The surface this nanobody covers on its target, a ribonuclease P protein component from Cellvibrionales, spans a helix, neighbouring strands with hydrophobic side chains, and loops bearing lysine and arginine. All structures and outcomes here come from computed predictions, and real binding may differ.

Target sequence: MSNYNFGRKNRLLNSHSFQRVFDNTKFKVSNSCFLLLANQNQLNHPRLGMIVAKKSIRFSVNRNRLKRVIRSSFRVNQQNLSSLDIIFLVRKGMNKLSFREQTELVTKGLDQLHKKLQNIS

Starting nanobody: QVQLAESGGGLVQPGGSLRLSCSASGGSFEYLDLGWYRQAPGKQRELVASIDFLYGNETNYADSVKGRFTISRDNVEKRVYLEMNNLKPEDTAVYYCNAENPLRSYWGQGTQVTVSS

Predicted complex (target, then binder):
Amino acid sequence: MSNYNFGRKNRLLNSHSFQRVFDNTKFKVSNSCFLLLANQNQLNHPRLGMIVAKKSIRFSVNRNRLKRVIRSSFRVNQQNLSSLDIIFLVRKGMNKLSFREQTELVTKGLDQLHKKLQNIS
Amino acid sequence: QVQLAESGGGLVQPGGSLRLSCSASGGSFEYLDLGWYRQAPGKQRELVASIDFLYGNETNYADSVKGRFTISRDNVEKRVYLEMNNLKPEDTAVYYCNAENPLRSYWGQGTQVTVSS
């Protein structure tokens, strides 16, 4: 049975943790709508940090809705993301998509990250 | 930590041109917002030009330099440039390279540009 929890342990909680991923990125997925950055951690579970700036998504209701989509997709895909600290940064191109399209793109992004984790370098 | 080093400053006559360069090391350069700021003696540091990460190559310029200055970035060489044309005495200042991610701002040490006869 999959563990779909998204609690405090599954969140990047401070600027130091975010900065470490930015400075030491090992896996990345990028396009006009988002930037995913990731590095392996020493935990037995993944962690997620989200950056959804007003510059990218003007209205707070839309930012909060998008955060829920990202958290939901992360929660469902945790088995494929274990041992990663992940930053999901939303870019302005996301505004051009419907919420359905946003959900599909977020899921695709996490799948692409999973594939990169499985590759032998 | 991102480290920045400017070059290309100097003394130039009014109407002349200079090209400033800033090299970056450390961090993931392609994901940084980049800019040039300047500070003249007795004045506050002001934005000259910026090139946005979140909006691709979207640029912004101070009104006083529009049409004369051009910012650009080279993600392969990890450099940001400022092409300065038709320089005026009021452009005299120390020019600073700036790089930012959502959490931190990084600054170079500055390069002097002097426009004088």
């Amino acid at each position: 049975m999959s563990n779909y929890n998204f609690g405090r342990k599954n969140r990047l909680l401070n600027s130091h943790s975010f900065q470490r991923v930015f400075d030491n990125t090992k896996f990345k997925v990028s396009n006009s709508c988002f930037l995913l950055l990731a590095n392996q951690n020493q935990l037995n579970h993944p962690r997620l940090g989200m950056i959804v700036a007003k510059k990218s998504i003007r209205f707070s209701v839309n930012r909060n809705r998008l955060k829920r989509v990202i958290r939901s997709s992360f929660r469902v895909n945790q088995q494929n993301l274990s041992s990663l600290d992940i930053i999901f940064l939303v870019r302005k191109g996301m505004n051009k998509l419907s919420f359905r399209e946003q959900t599909e793109l977020v899921t695709k992004g996490l799948d692409q990250l999973h594939k990169k984790l499985q590759n032998i370098s | 930590q991102v480290q920045l080093a400017e070059s290309g400053g100097g003394l130039v006559q009014p109407g002349g041109s200079l090209r400033l360069s800033c090299s970056a090391s450390g961090g993931s350069f392609e994901y940084l917002d980049l800019g040039w700021y300047r500070q003249a003696p007795g004045k506050q540091r002001e934005l000259v030009a910026s090139i946005d990460f979140l909006y691709g190559n979207e640029t912004n310029y101070a009104d006083s330099v529009k049409g004369r200055f051009t910012i650009s970035r080279d993600n392969v060489e990890k450099r940001v440039y400022l092409e300065m044309n038709n320089l005026k005495p009021e452009d005299t200042a120390v020019y600073y390279c700036n790089a930012e991610n959502p959490l931190r701002s990084y600054w170079g040490q500055g390069t002097q540009v002097t426009v004088s006869s």

Both chains are numbered sequentially, with no antibody numbering scheme. Each round changes the current lead, which is initially the starting nanobody.

Which binds more strongly, Y31→W or the starting design? Neither: they are predicted to be about equivalent. In CDR1, tyrosine rests against the target's L35 and L37. Tryptophan keeps these contacts, reaches the target's K28 and T25, and hydrogen-bonds to T25. The larger ring seems to fit without adding strength, and the change is not kept.

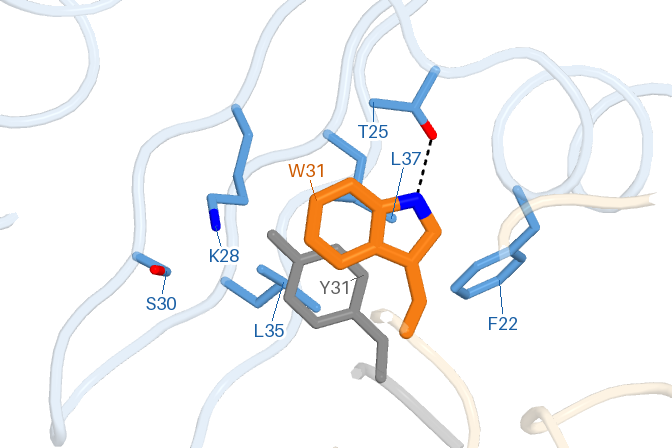
Y31→W near the target's T25, K28, L35 and L37, with the old side chain gray, the new one orange and target residues blue. Here and below, any dashes link polar atoms that lie close in one sampled model; some don't hold up in repeat predictions, and the text doesn't count them.

In which direction does Y55→E move binding? Upward, by the prediction. This CDR2 tyrosine lies against the target's K55, whereas glutamate lies along the target's R91 and K92 and hydrogen-bonds to the K92 backbone. An acid plausibly suits these basic surroundings. Other contacts shift too: the binder's D33 gains a salt bridge to the target's K55, while the binder's F53 loses its backbone hydrogen bond to R91. The variant becomes the current lead.

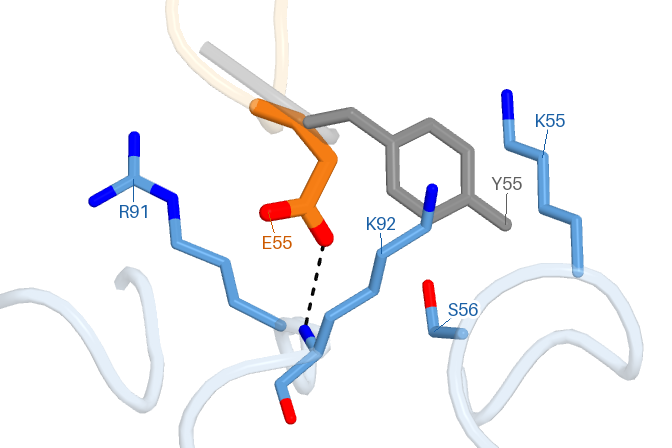
Y55→E beside the target's K55, S56, R91 and K92.

What does E100→K do to binding? It enhances predicted binding. Neither side chain at this CDR3 position touches the target consistently, so the contacts do not explain the gain. The lysine joins the current lead.

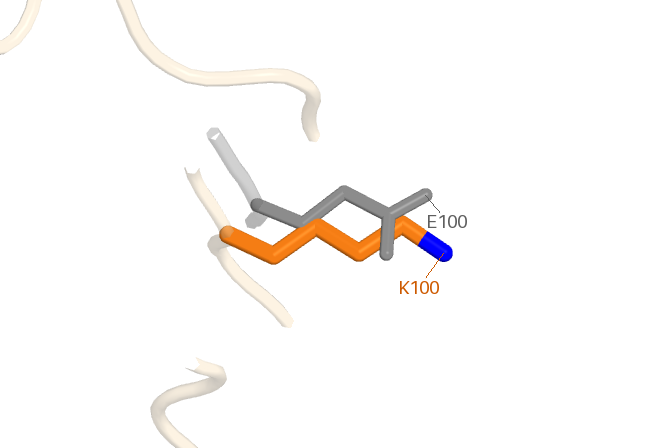
E100→K, with no target residue near enough to draw.

Is S28→I bad news for binding? Yes, predicted binding falls steeply. The binder's CDR1 serine hydrogen-bonds to the backbone of the target's F22, and its own backbone bonds to the target's D23. Isoleucine is bulkier and has no hydroxyl, which may be why the variant cannot be placed reliably on the target. Serine stays.

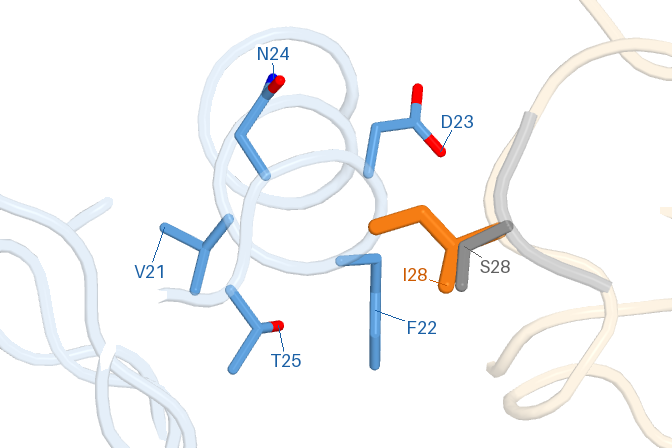
S28→I laid onto the earlier design's pose, near the target's F22, D23 and T25.

How does S28→Y rank against the current lead? The lead is predicted to bind far more strongly. Tyrosine leans on the target's F22 and D23 but loses serine's hydrogen bonding. Taken with isoleucine, this suggests a site for a small polar residue close to the target's backbone. The change is dropped.

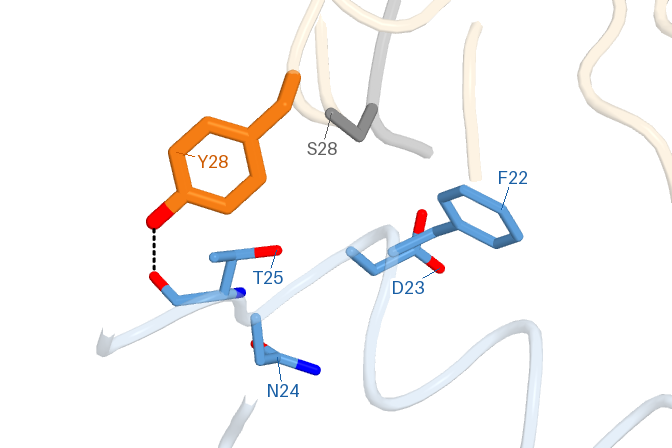
S28→Y beside the target's F22, D23, N24 and T25.

Which way does binding go with D52→G + R104→K? Sharply downward in the prediction. The binder's D52, in CDR2, forms a salt bridge with the target's K55, while R104, in CDR3, only grazes the target's S15. The variant has no dependable binding position. The lost bridge is the likelier cause, but this round cannot separate the changes, and neither is kept.

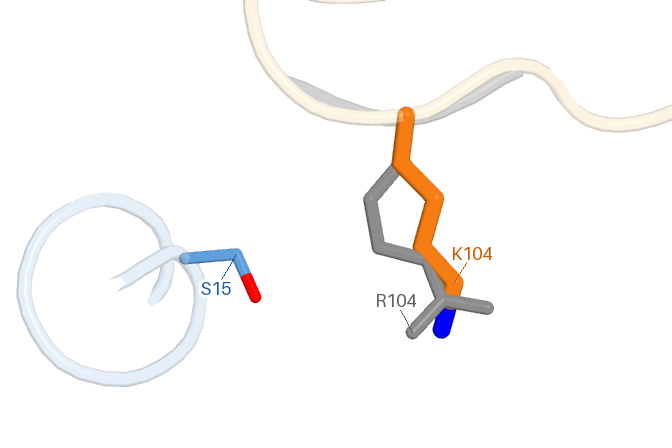
R104→K laid onto the earlier design's pose, near the target's S15.

How does D33→Y affect binding? It severely impairs predicted binding. This CDR1 aspartate also pairs with the target's K55. Tyrosine replaces the charge with a large ring, and no convincing complex emerges. Lost charge or crowding could be responsible, and aspartate remains.

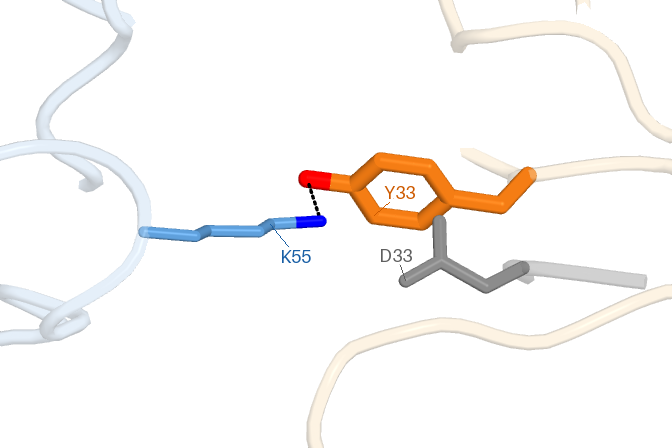
D33→Y near the target's K55.

Should D52→I count as bad news? Yes, binding is expected to weaken. Isoleucine cannot form the salt bridge to the target's K55 and makes no lasting contact of its own. Nearby, the binder's F53 takes over from L54 in touching the target's L35 and bonding to R91, which apparently does not compensate. The current lead stands.

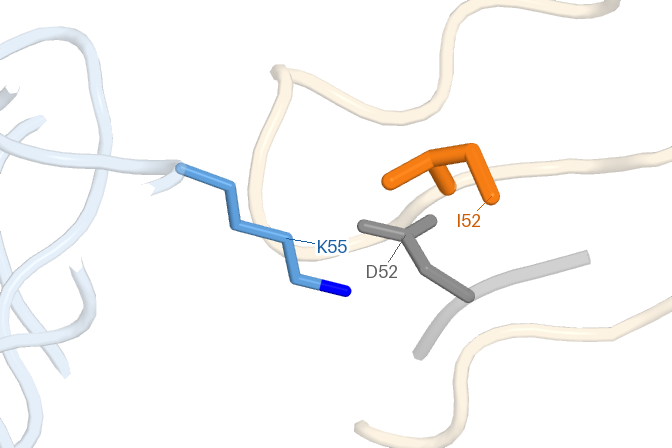
D52→I near the target's K55.

Between D52→Q and the current lead, which is the stronger binder? The lead, by a wide predicted margin. Glutamine is polar but longer and uncharged, and the variant finds no reliable placement. Every replacement tried here removes the charge facing the target's K55, so polarity alone seems insufficient. Aspartate is retained.

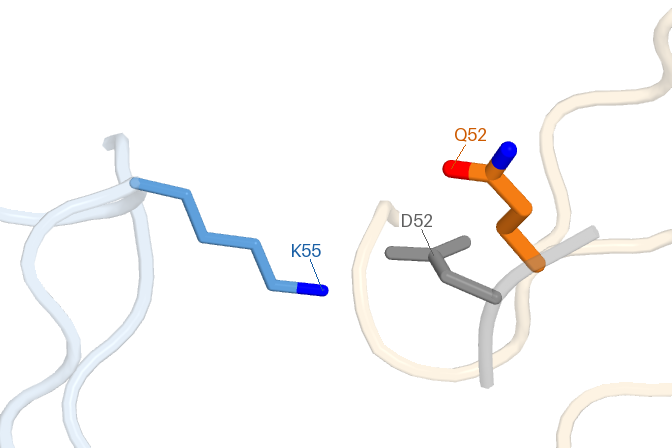
D52→Q near the target's K55.

Does binding rise or fall with Y31→F + L103→V? It is predicted to rise. Phenylalanine keeps tyrosine's contacts with the target's F22 and L37 and adds T25 and K28. In CDR3, valine keeps leucine's contacts with the target's S15 and F18 and adds F22, while the binder's R104 settles against the target's Q19. The slightly smaller side chains may seat more snugly, though neither can be credited alone. Both enter the current lead.

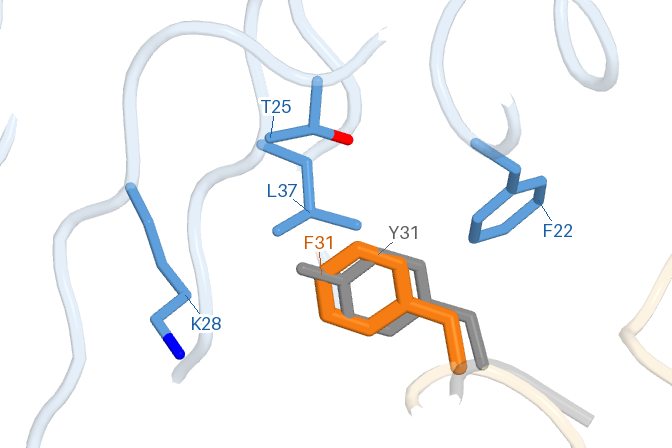
Y31→F among the target's F22, T25, K28 and L37.

What effect does L34→V have? It leaves predicted binding essentially unchanged. Neither residue at this CDR1 position has a persistent target contact. Hydrogen bonds appear from the binder's E55 to the target's S56 and from its R104 to the target's S15, without evident benefit. Leucine stays.

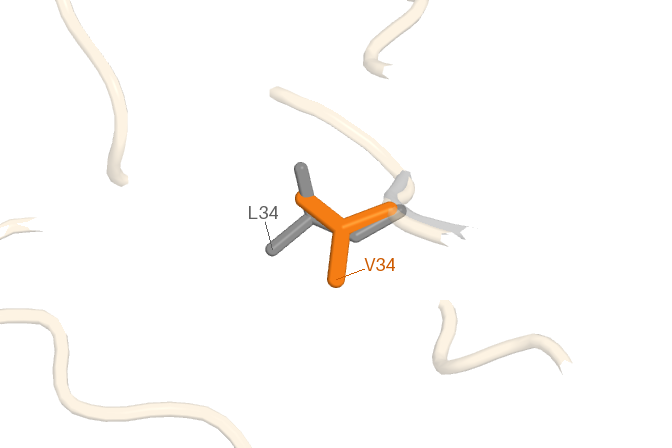
L34→V, with no target residue close enough to show.

Is D33→S unwelcome news for the binder? Yes, the predicted loss is large. The salt bridge to the target's K55 is gone, and the complex becomes uncertain. Since small serine fares badly just as bulky tyrosine does, the missing negative charge explains both better than crowding. The change is discarded.

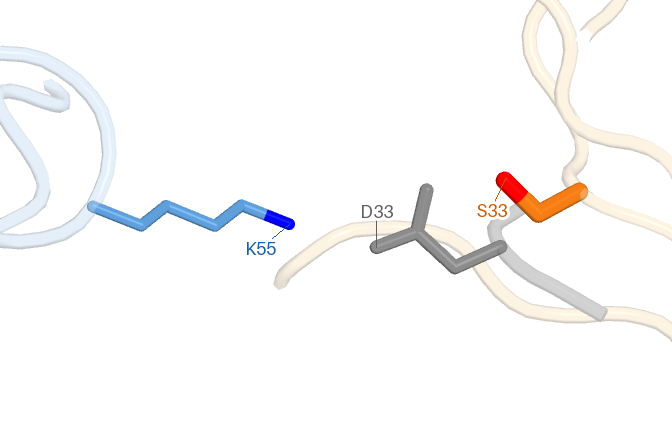
D33→S near the target's K55.

Where does L54→F rank beside the current lead? Far below it in predicted binding. This CDR2 leucine nestles against the target's L35, L89 and R91, with a backbone hydrogen bond to R91. Phenylalanine keeps that bond, L35 and L89, but trades packing on R91 for the target's F22. Meanwhile the binder's F31 loses F22 and its F53 loses L89, suggesting that the ring displaces its neighbours. Leucine is kept.

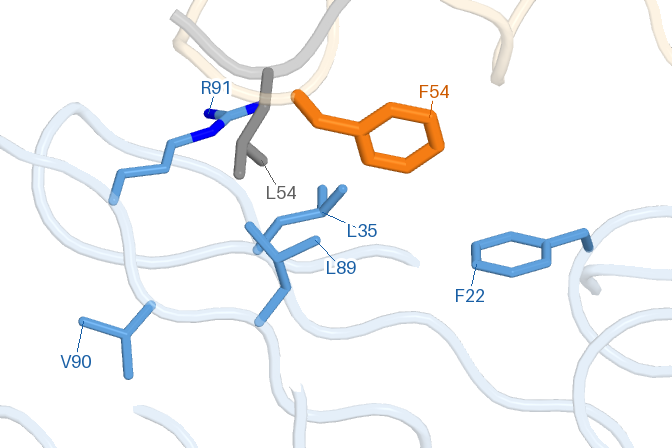
L54→F among the target's F22, L35, L89 and R91.

In which direction does E55→L + N101→T shift binding? Downward, as modelled. Leucine touches the target's K55 and K92 but gives up glutamate's contact with R91 and hydrogen bond to the K92 backbone. In CDR3, threonine still touches the target's F22 but lacks asparagine's hydrogen bond to Q19. Either polar loss could matter, and neither change is carried forward.

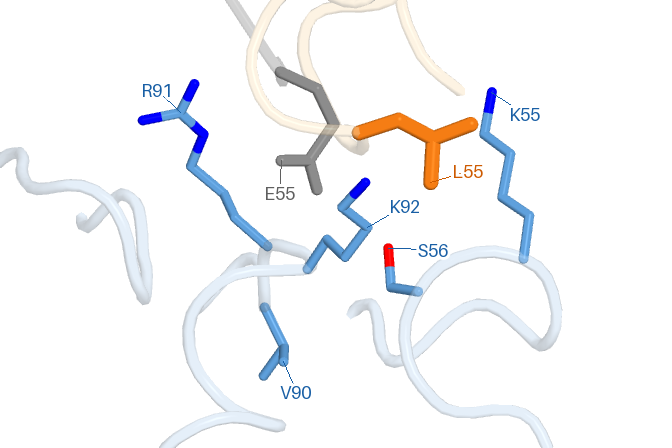
E55→L beside the target's K55, R91 and K92.

What does E55→Y + V103→L do to binding? It impairs predicted binding. Both positions revert to their starting residues. Tyrosine lies against the target's A53, K55 and L89 and bonds backbone to backbone with K92, but leaves R91. Leucine keeps the target's F18 and F22 and exchanges S15 for Q19. The result fits the earlier gain from glutamate, although leucine's share is unknown. The current lead holds.

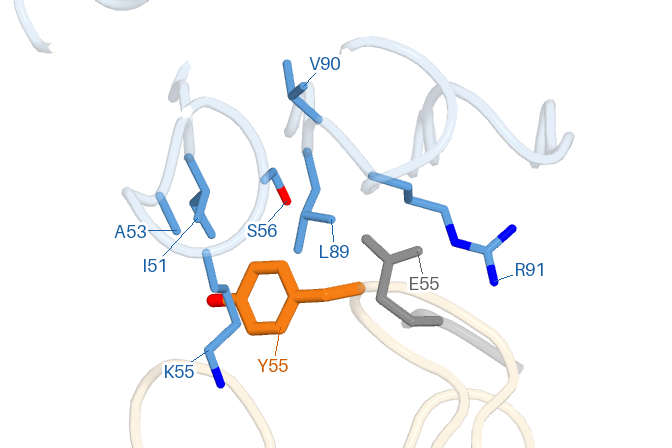
E55→Y near the target's A53, K55, L89 and R91.

Does E58→Q spell bad news? No, it is predicted to be neither good nor bad. In CDR2, glutamate's salt bridge to the target's K92 becomes a hydrogen bond from glutamine. A neutral polar partner seems to suffice here, and the lead keeps its glutamate.

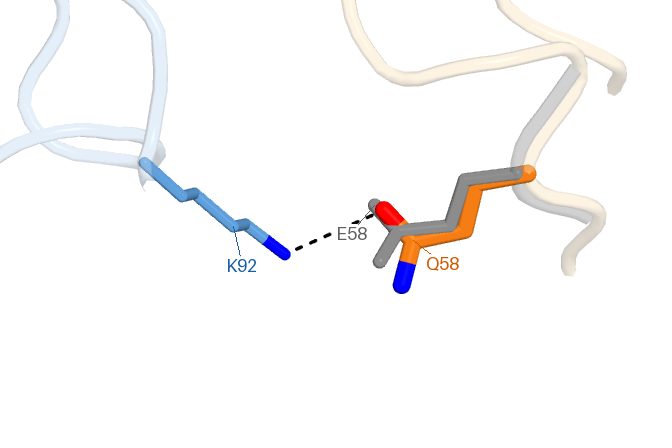
E58→Q beside the target's K92.

Which design comes out best overall? The one carrying Y31→F + Y55→E + E100→K + L103→V. It is predicted to bind far better than the starting nanobody, with a confidently modelled interface.

Final nanobody: QVQLAESGGGLVQPGGSLRLSCSASGGSFEFLDLGWYRQAPGKQRELVASIDFLEGNETNYADSVKGRFTISRDNVEKRVYLEMNNLKPEDTAVYYCNAKNPVRSYWGQGTQVTVSS

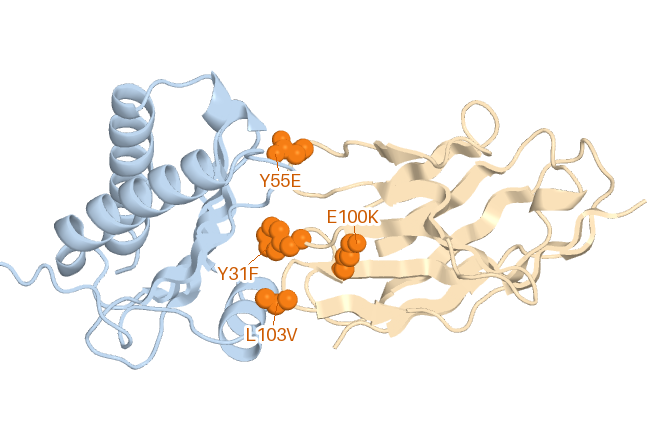
The whole final complex, with the target pale blue, the binder pale orange and side chains that differ from the start as orange spheres.

What does this target want from a binder? The predictions favor acids facing its basic residues: binder D33 toward the target's K55, and binder E55 along R91 and K92. They also favor aspartate at binder position 52, although its salt bridge is not a steady feature of the final model. Position 58 accepts glutamate or glutamine, and lysine is preferred to glutamate at 100 for reasons the contacts do not reveal.

On the hydrophobic surface, the predictions favor a close fit: binder L54 against the target's L35 and L89, and binder F31 and V103, which improve predicted binding as a pair, around the target's F22. The binder's P102 and N101 also cover F22, with N101 bonding to the target's Q19, and a small polar serine suits binder position 28. The changes to avoid, by these predictions, are bulk at binder position 28, phenylalanine at 54, and loss of the negative charge at 33, 52 or 55.